Biochemist: A tryptophan sits on a strand among the hydrophobic residues of this site. The target is small ribosomal subunit protein bS16 from Candidatus Woesebacteria, and the binder is an antibody Fv.

Target sequence: MIKIRLSRLGKRNKPFYRIVAIDESKKREGEPREVLGFWNPVKKEFKINQEKLEDWLKKGAVLNQSVKNLLGK

Starting binder: VH: EVQLQQSGPELVQPGASVKISCKTSGYNGTYYFIHWVKQSHGKSLEWIGGIIMYSGLTSYKQSFKDKATLTVDKSSSTAYMELNSLTSEDSAVYYCATEHWTYWGQGTLVTVSA VL: DILLTQSPAILSVSPGERVSFSCRASQSISRSLHWFQQRINGSPRLLIEYASKSASGIPSRFSGSGSGTDFTLTINSVESEDIADYYCQQRYDYVITFGSGTKLEIK

Predicted complex (target, then binder):
Amino acid sequence: MIKIRLSRLGKRNKPFYRIVAIDESKKREGEPREVLGFWNPVKKEFKINQEKLEDWLKKGAVLNQSVKNLLGK
Amino acid sequence: EVQLQQSGPELVQPGASVKISCKTSGYNGTYYFIHWVKQSHGKSLEWIGGIIMYSGLTSYKQSFKDKATLTVDKSSSTAYMELNSLTSEDSAVYYCATEHWTYWGQGTLVTVSA
Amino acid sequence: DILLTQSPAILSVSPGERVSFSCRASQSISRSLHWFQQRINGSPRLLIEYASKSASGIPSRFSGSGSGTDFTLTINSVESEDIADYYCQQRYDYVITFGSGTKLEIK
């Protein structure tokens, strides 16, 4: 099952996230199927490719809770 | 039916700021992304950025990061765009649009006097 | 940013004629190309999404084709109400861009 989740990058005091489509069986640091966007909570900057996100959701991918919170779902 | 109603035209002086509203109606939930677009006279459309109505999270085109500020008032289902430090190059019609680009506001004309 | 180049800048045709609008992308955007109509003093109106899918309520005389870098909007038989500017848009990248537009005039 493919999940849409946040993948942490950045330093302990400067969190930065990728928004990724990734196989649920992969480890937390496993390679994602696709990078869909970014979330920078320090600068409150957000980017998402809406078409790619919708395509993955049509294929049966599931949003994890942290991504749901960002998208207001 | 979904409607996006924008605030009326603005005539402003250089150096001033202006805040444009985009009120959504007929929408029973929250559109997760409201886009903002600039159209200078006789020119094409230019994406400024967008904002998530629920969370207030924003995404900006790099060239507009220091020009535009997007906010929302979720209780009134209204998105806002503030343009600062206005110059004549900011004179344009500004639109809001829903995340799938199906519904657009009527446009807000901003004229920055020379 | 992904550049969308529309050609020609102006199309002038008679009612009933078939007309085609060209949009070329600076890189492959798959089928992430969308077409808008804007009448004078009007807001943009979505016509075609994903290169070839008609938006709701769009007359059947409008159709779209293409993928990759070359895309076409076609009006089978132009009507006077089709006088407008036509824009292509890509959503392949995080930064959304539009073409410069093609003005349709009716002789």

How do they meet?

Structural biologist: Every structure and binding effect here is a prediction, and none is measured. Numbering is sequential along each chain, with H: and L: marking the binder's heavy and light chains and target residues left unprefixed.

In CDR-H2, H:L57 rests against that tryptophan, W39, along with F46 and L70. In CDR-L3, L:Y94 lies across strand residues L36 to F38 and K47 to N49. On the adjoining helix, E51 hydrogen-bonds with L:S32 and L:H34. Each design is compared with the parent sequence, meaning the best so far.

Biochemist: What does L:R91N do?

Structural biologist: It ranks lower. The CDR-L3 arginine lies against E51, whereas asparagine hydrogen-bonds to K47 through both backbone and side chain. H:T30 gains a hydrogen bond to E54, and L:Y94 loses I48. The new bonds probably fail to make up for removing a positive charge beside a glutamate.

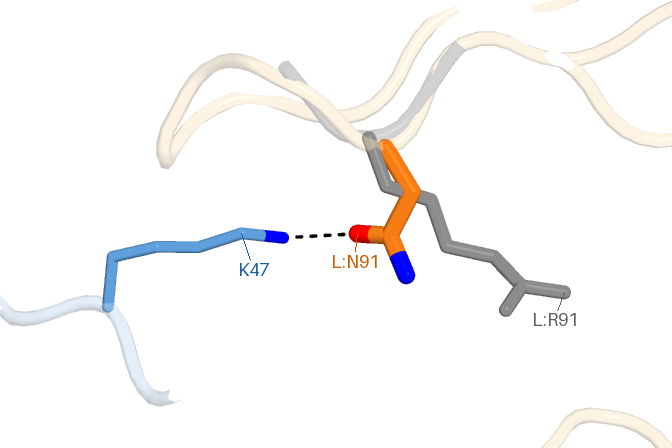
L:R91N near target K47, with the old binder laid onto the new pose, the old side chain gray, the new one orange and target residues blue. Throughout, dashed lines are the polar contacts of just the one model drawn; the text follows the consensus of the predictions, so the two can differ.

Biochemist: And L:S32G, in CDR-L1?

Structural biologist: The ranking is about the same, so the parent sequence stays. Glycine gives up the serine's hydrogen bond to E51 and only grazes that residue, which suggests this particular bond is dispensable.

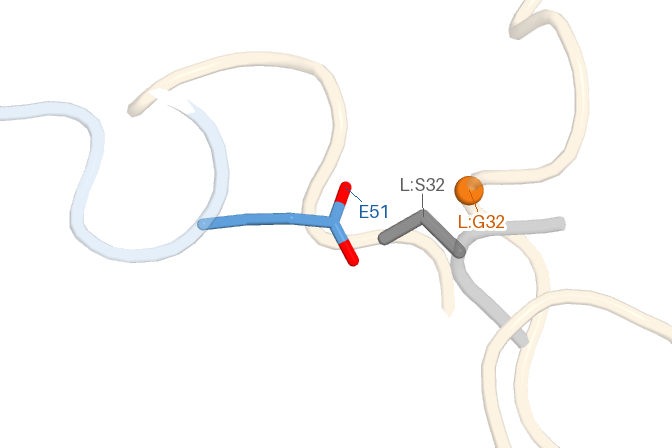
L:S32G beside target E51.

Biochemist: What about H:S59I with L:D93N?

Structural biologist: This design ranks roughly level with the parent sequence and is not kept. In CDR-H2, isoleucine trades the serine's hydrogen bond to the F46 backbone for packing against F46 and K47, possibly an even exchange. Light position 93 only brushes N49, whether charged or neutral.

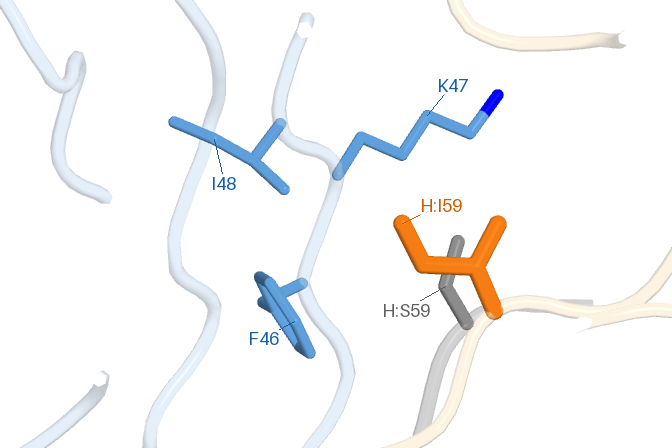
H:S59I with target F46, K47 and I48.

Biochemist: Suppose H:L57I comes with L:Y94L.

Structural biologist: Together they rank lower. H:I57 keeps the leucine's partners, W39, F46 and L70, but L:L94 no longer reaches L36. The backbones of H:Y60 and L:R91 gain hydrogen bonds to K47 and N49, respectively. Leucine may cover the strands less well than a flat ring, though the altered branching at heavy position 57 could also matter.

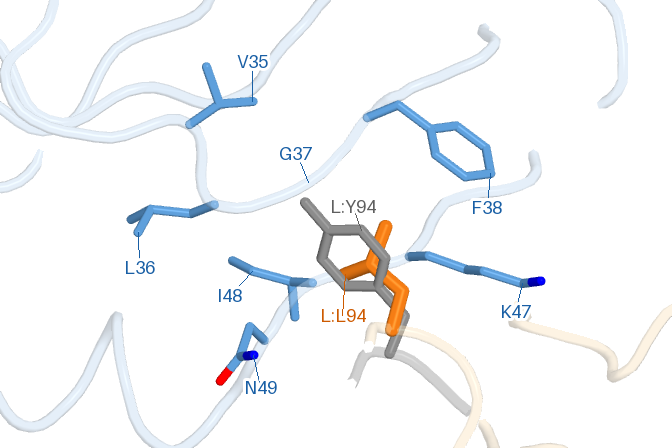
L:Y94L against target V35 to F38 and K47 to N49.

Biochemist: How does L:Y94F fare alone?

Structural biologist: It ranks higher and becomes the parent sequence. Phenylalanine covers the same residues as tyrosine, L36 to F38 and K47 to N49, so the contacts alone don't explain the gain. One inference is that the ring suits this surface, while the hydroxyl costs something to remove from water.

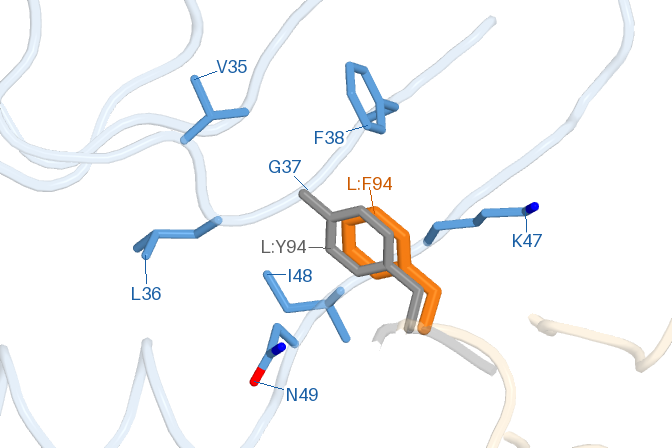
L:Y94F against target V35 to F38 and K47 to N49.

Biochemist: What happens with H:T30W and H:Y54N?

Structural biologist: The pair ranks higher, and both mutations carry forward. In CDR-H1, tryptophan keeps the backbone hydrogen bond that threonine makes to K73 and adds packing against L53, L57 and K73. In CDR-H2, asparagine sits against G72 just as tyrosine does. Covering target leucines with a large indole is a plausible benefit, but neither mutation appears alone.

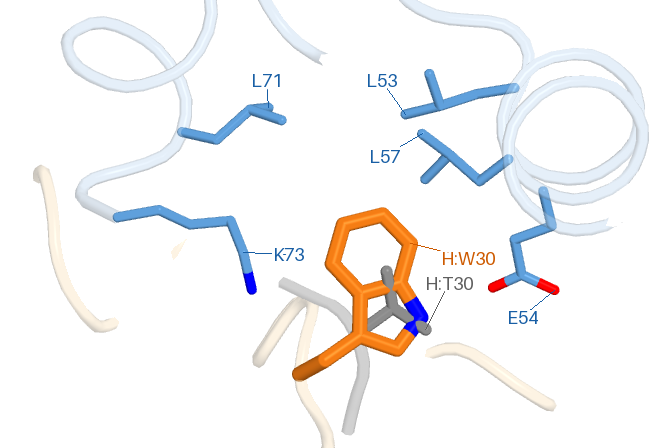
H:T30W among target L53, E54, L57, L71 and K73.

Biochemist: Now take H:F33I, H:I52P, H:N54G and H:H100L together.

Structural biologist: This combination ranks higher and is the new parent sequence. H:I33 meets Q50, where the phenylalanine by this stage has no stable contact. H:P52 retains F46 and L71, while H:G54 only skims L71 and G72. In CDR-H3, H:L100 replaces the histidine's hydrogen bonds to Q50 and E54 with packing along Q50, E51 and E54, whose side chains have nonpolar stems.

Elsewhere, H:W30 gains K68 but loses L57 and its bond to K73. H:S55 gains L71, H:S59 stops packing against F46, and L:K53 approaches the like-charged K58. The overall fit may be better, but no single mutation can take the credit.

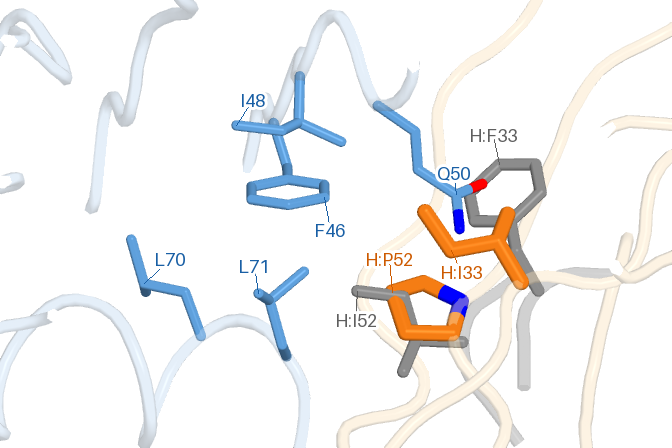
H:I52P and H:F33I with target F46, I48, Q50, L70 and L71.

Biochemist: From there, what do H:I33W and H:T58A do?

Structural biologist: They rank far lower. Tryptophan reaches beyond Q50 to F46, I48 and L71, and heavy position 58 stays at the fringe of F46. Other contacts appear, including a hydrogen bond from H:H35 to Q50, but H:W30 and H:P52 both lose L71. The bulky ring may win its contacts by displacing its neighbours.

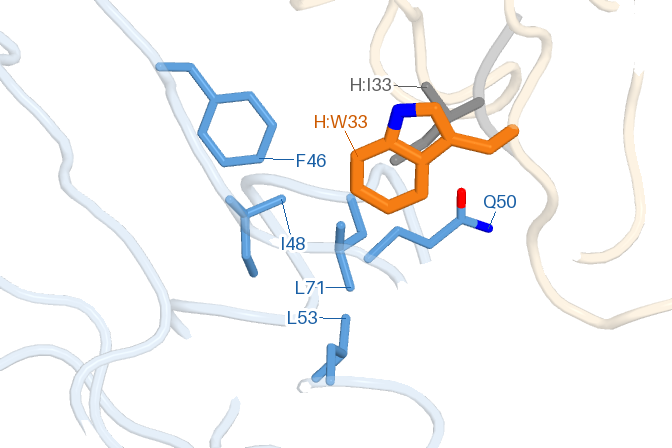
H:I33W among target F46, I48, Q50, L53 and L71.

Biochemist: And the combination of H:Y31D, H:G54F, L:K53I and L:F94V?

Structural biologist: It ranks far lower, and the complex cannot be modelled reliably. In the parent sequence, H:Y31 lies against Q50, E54 and L71 and hydrogen-bonds to E54, so aspartate might repel that glutamate. Valine also removes the ring spanning the strands. Those losses could outweigh any relief of the repulsion between L:K53 and K58, and the added bulk at heavy position 54 is another unknown.

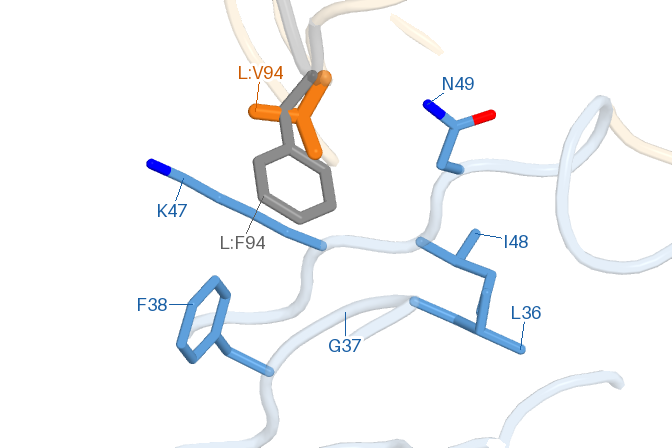
L:F94V laid onto the earlier design's pose, with target L36 to F38 and K47 to N49.

Biochemist: What about H:Y32P by itself?

Structural biologist: That design ranks far lower. Neither residue has a lasting contact with the target, yet nearby H:W30 loses L63, K68 and L71. Proline restricts the backbone and probably reshapes CDR-H1, so a residue can matter by positioning its neighbours.

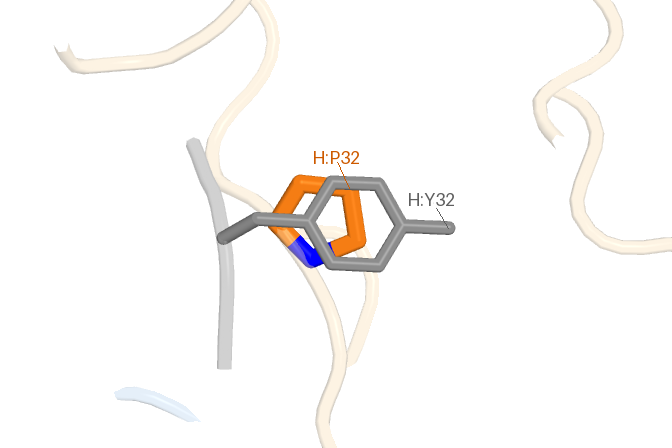
H:Y32P, with no target residue close enough to be drawn.

Biochemist: How about H:W30P, H:T58A, H:L100G and L:I29V?

Structural biologist: The set ranks far lower. The tryptophan's packing against L63, K68, L71 and K73 shrinks to a glancing contact with K73, and glycine loses the leucine's hold on Q50, E51 and E54. The other mutated positions make little or no contact either way. H:S59 also loses its bond to F46, and L:F94 loses K47. Stripping side chains from CDR-H1 and CDR-H3 is the likely cost.

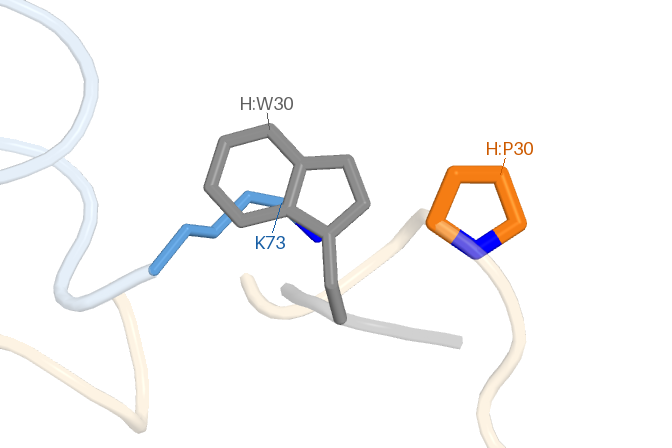
H:W30P near target K73, with the old binder laid onto the new pose.

Biochemist: Where does L:Y92H land?

Structural biologist: Lower than the parent sequence. This CDR-L3 position keeps its backbone hydrogen bond to N49 but loses the one to K52. Farther away, H:W30 leaves K73, whose backbone now bonds with H:K74. Since the lost bond comes from the binder's backbone, the side chain probably acts indirectly, through how the loop sits.

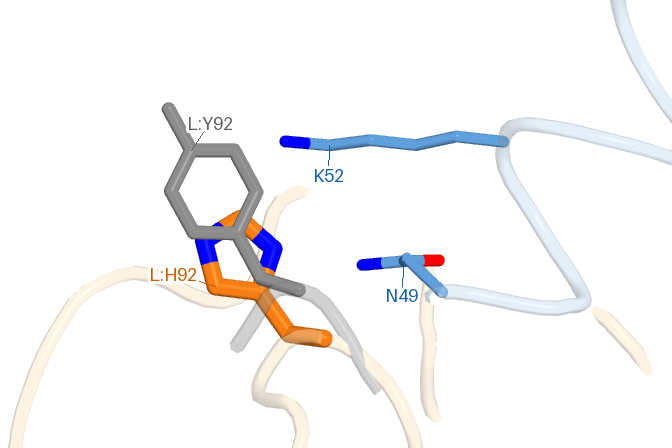
L:Y92H with target N49 and K52.

Biochemist: What if H:W30P is paired with H:L100F?

Structural biologist: The result ranks far lower. Proline only brushes L57, L63 and G72, and phenylalanine keeps E54 while losing Q50 and E51. H:S55 loses L71, although H:Y31 gains L57 and H:H35 bonds to Q50. Both designs with H:W30P point toward the tryptophan mattering, but both also replace H:L100, so the effects remain entangled.

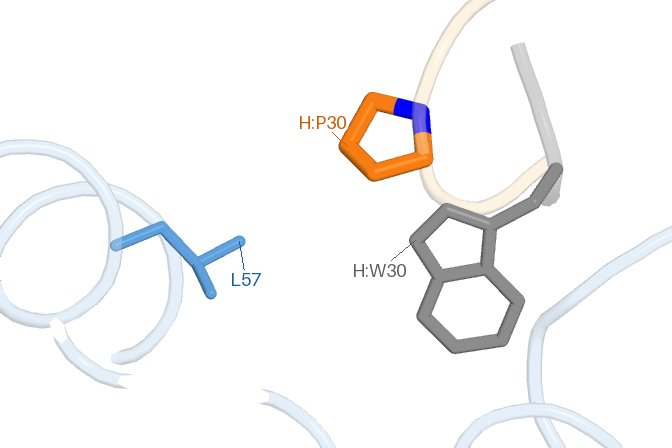
H:W30P near target L57, with the old binder laid onto the new pose.

Biochemist: And L:S32D with L:D93N?

Structural biologist: These rank far lower, with no trustworthy placement of the binder. Aspartate puts a negative charge where serine hydrogen-bonds to E51. Glycine there is tolerated in an earlier design, as is the pair containing L:D93N, so repulsion is a likelier cause than the missing bond, though it isn't isolated.

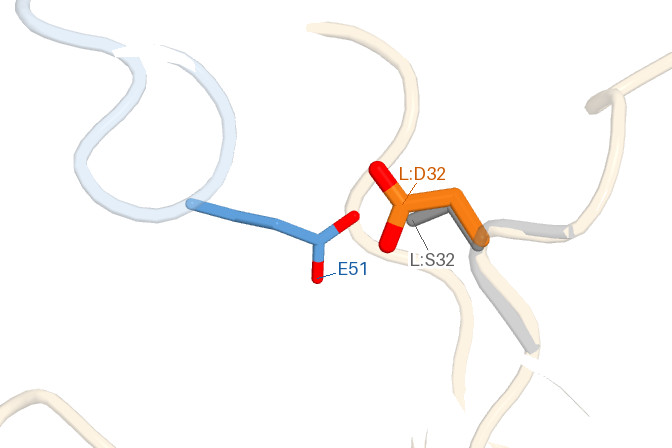
L:S32D laid onto the earlier design's pose, beside target E51.

Biochemist: What comes of H:T58V and H:S59L?

Structural biologist: A far lower ranking, and a predicted complex too uncertain to read. H:T58 only skirts F46, while H:S59 bonds to its backbone, which a leucine side chain cannot do. Yet the earlier design with H:S59I loses that bond and holds level, so the contacts don't explain a drop this large.

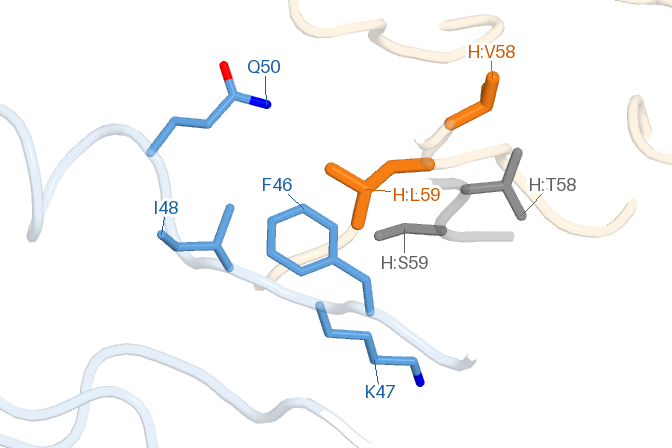
H:S59L and H:T58V with target F46, K47, I48 and Q50.

Biochemist: Consider H:W30I, H:I33T, H:S55Y and L:F94N.

Structural biologist: This design ranks far lower and yields no dependable model of the complex. It removes the rings of H:W30 and L:F94 and makes the side chain facing Q50 smaller and more polar. It also puts tyrosine where a small serine bonds to the L70 backbone and fits against L70 and L71. Any of these could contribute.

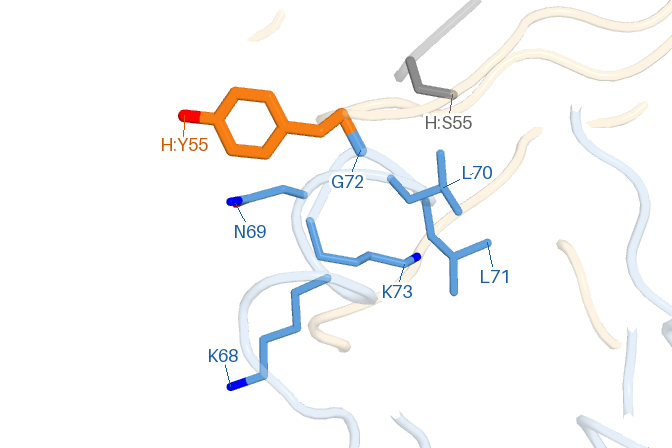
H:S55Y beside target K68 to K73.

Biochemist: What about H:I33F, H:S55A, L:Y50N and L:Y92M?

Structural biologist: They rank far lower. Phenylalanine adds F46, I48 and L71 to its Q50 contact, but H:P52 loses F46, H:L100 loses Q50 and H:Y31 loses its bond to E54, perhaps through crowding like that suggested for H:I33W. Alanine gives up the serine's bond to L70, although the H:L57 backbone gains one. L:N50 scarcely reaches E51, and L:M92 loses the backbone bond to K52, so the blame may be shared.

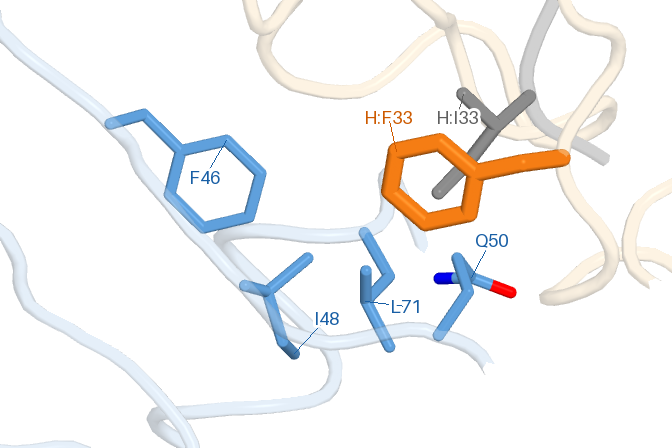
H:I33F among target F46, I48, Q50 and L71.

Biochemist: Which design is best overall?

Structural biologist: The one carrying L:Y94F, H:T30W, H:F33I, H:I52P, H:Y54G (by way of asparagine) and H:H100L. It ranks far higher than the start, and its interface is predicted with confidence.

Final binder: VH: EVQLQQSGPELVQPGASVKISCKTSGYNGWYYIIHWVKQSHGKSLEWIGGIPMGSGLTSYKQSFKDKATLTVDKSSSTAYMELNSLTSEDSAVYYCATELWTYWGQGTLVTVSA VL: DILLTQSPAILSVSPGERVSFSCRASQSISRSLHWFQQRINGSPRLLIEYASKSASGIPSRFSGSGSGTDFTLTINSVESEDIADYYCQQRYDFVITFGSGTKLEIK

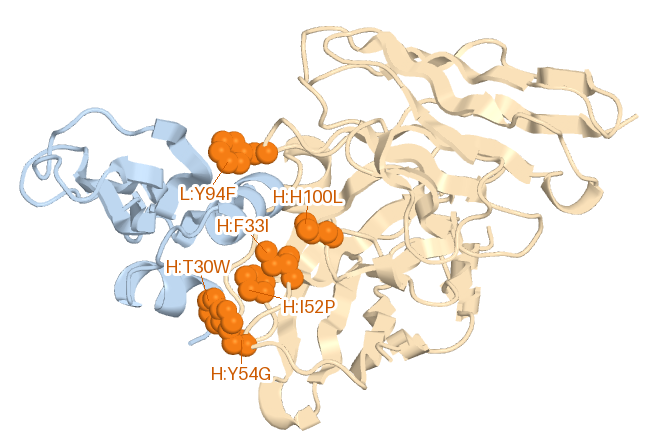
The whole final complex, with the target pale blue, the binder pale orange and side chains that differ from the start as orange spheres.

Biochemist: So what does this target want from a binder?

Structural biologist: The predictions favor a plain aromatic ring, L:F94, across the strands, and a large aromatic, H:W30, against L63, K68, L71 and K73. Around W39, F46, L70 and L71, they favor nonpolar H:P52 and H:L57, with small H:S55 and H:S59 bonding to the target backbone. The helix bearing Q50, E51 and E54 takes H:Y31 and the medium aliphatic side chains H:I33 and H:L100. L:R91 forms a salt bridge with E51, which L:H34 and L:Y50 also meet, while the L:Y92 backbone bonds to N49 and K52.

They argue against acidic residues facing E51 or E54, large rings at heavy position 33, nonaromatic replacements at light position 94, and proline at heavy positions 30 and 32. Single mutations support L:F94, L:R91, L:Y92 and avoiding H:P32, while the other preferences are inferred from combinations and modelled contacts.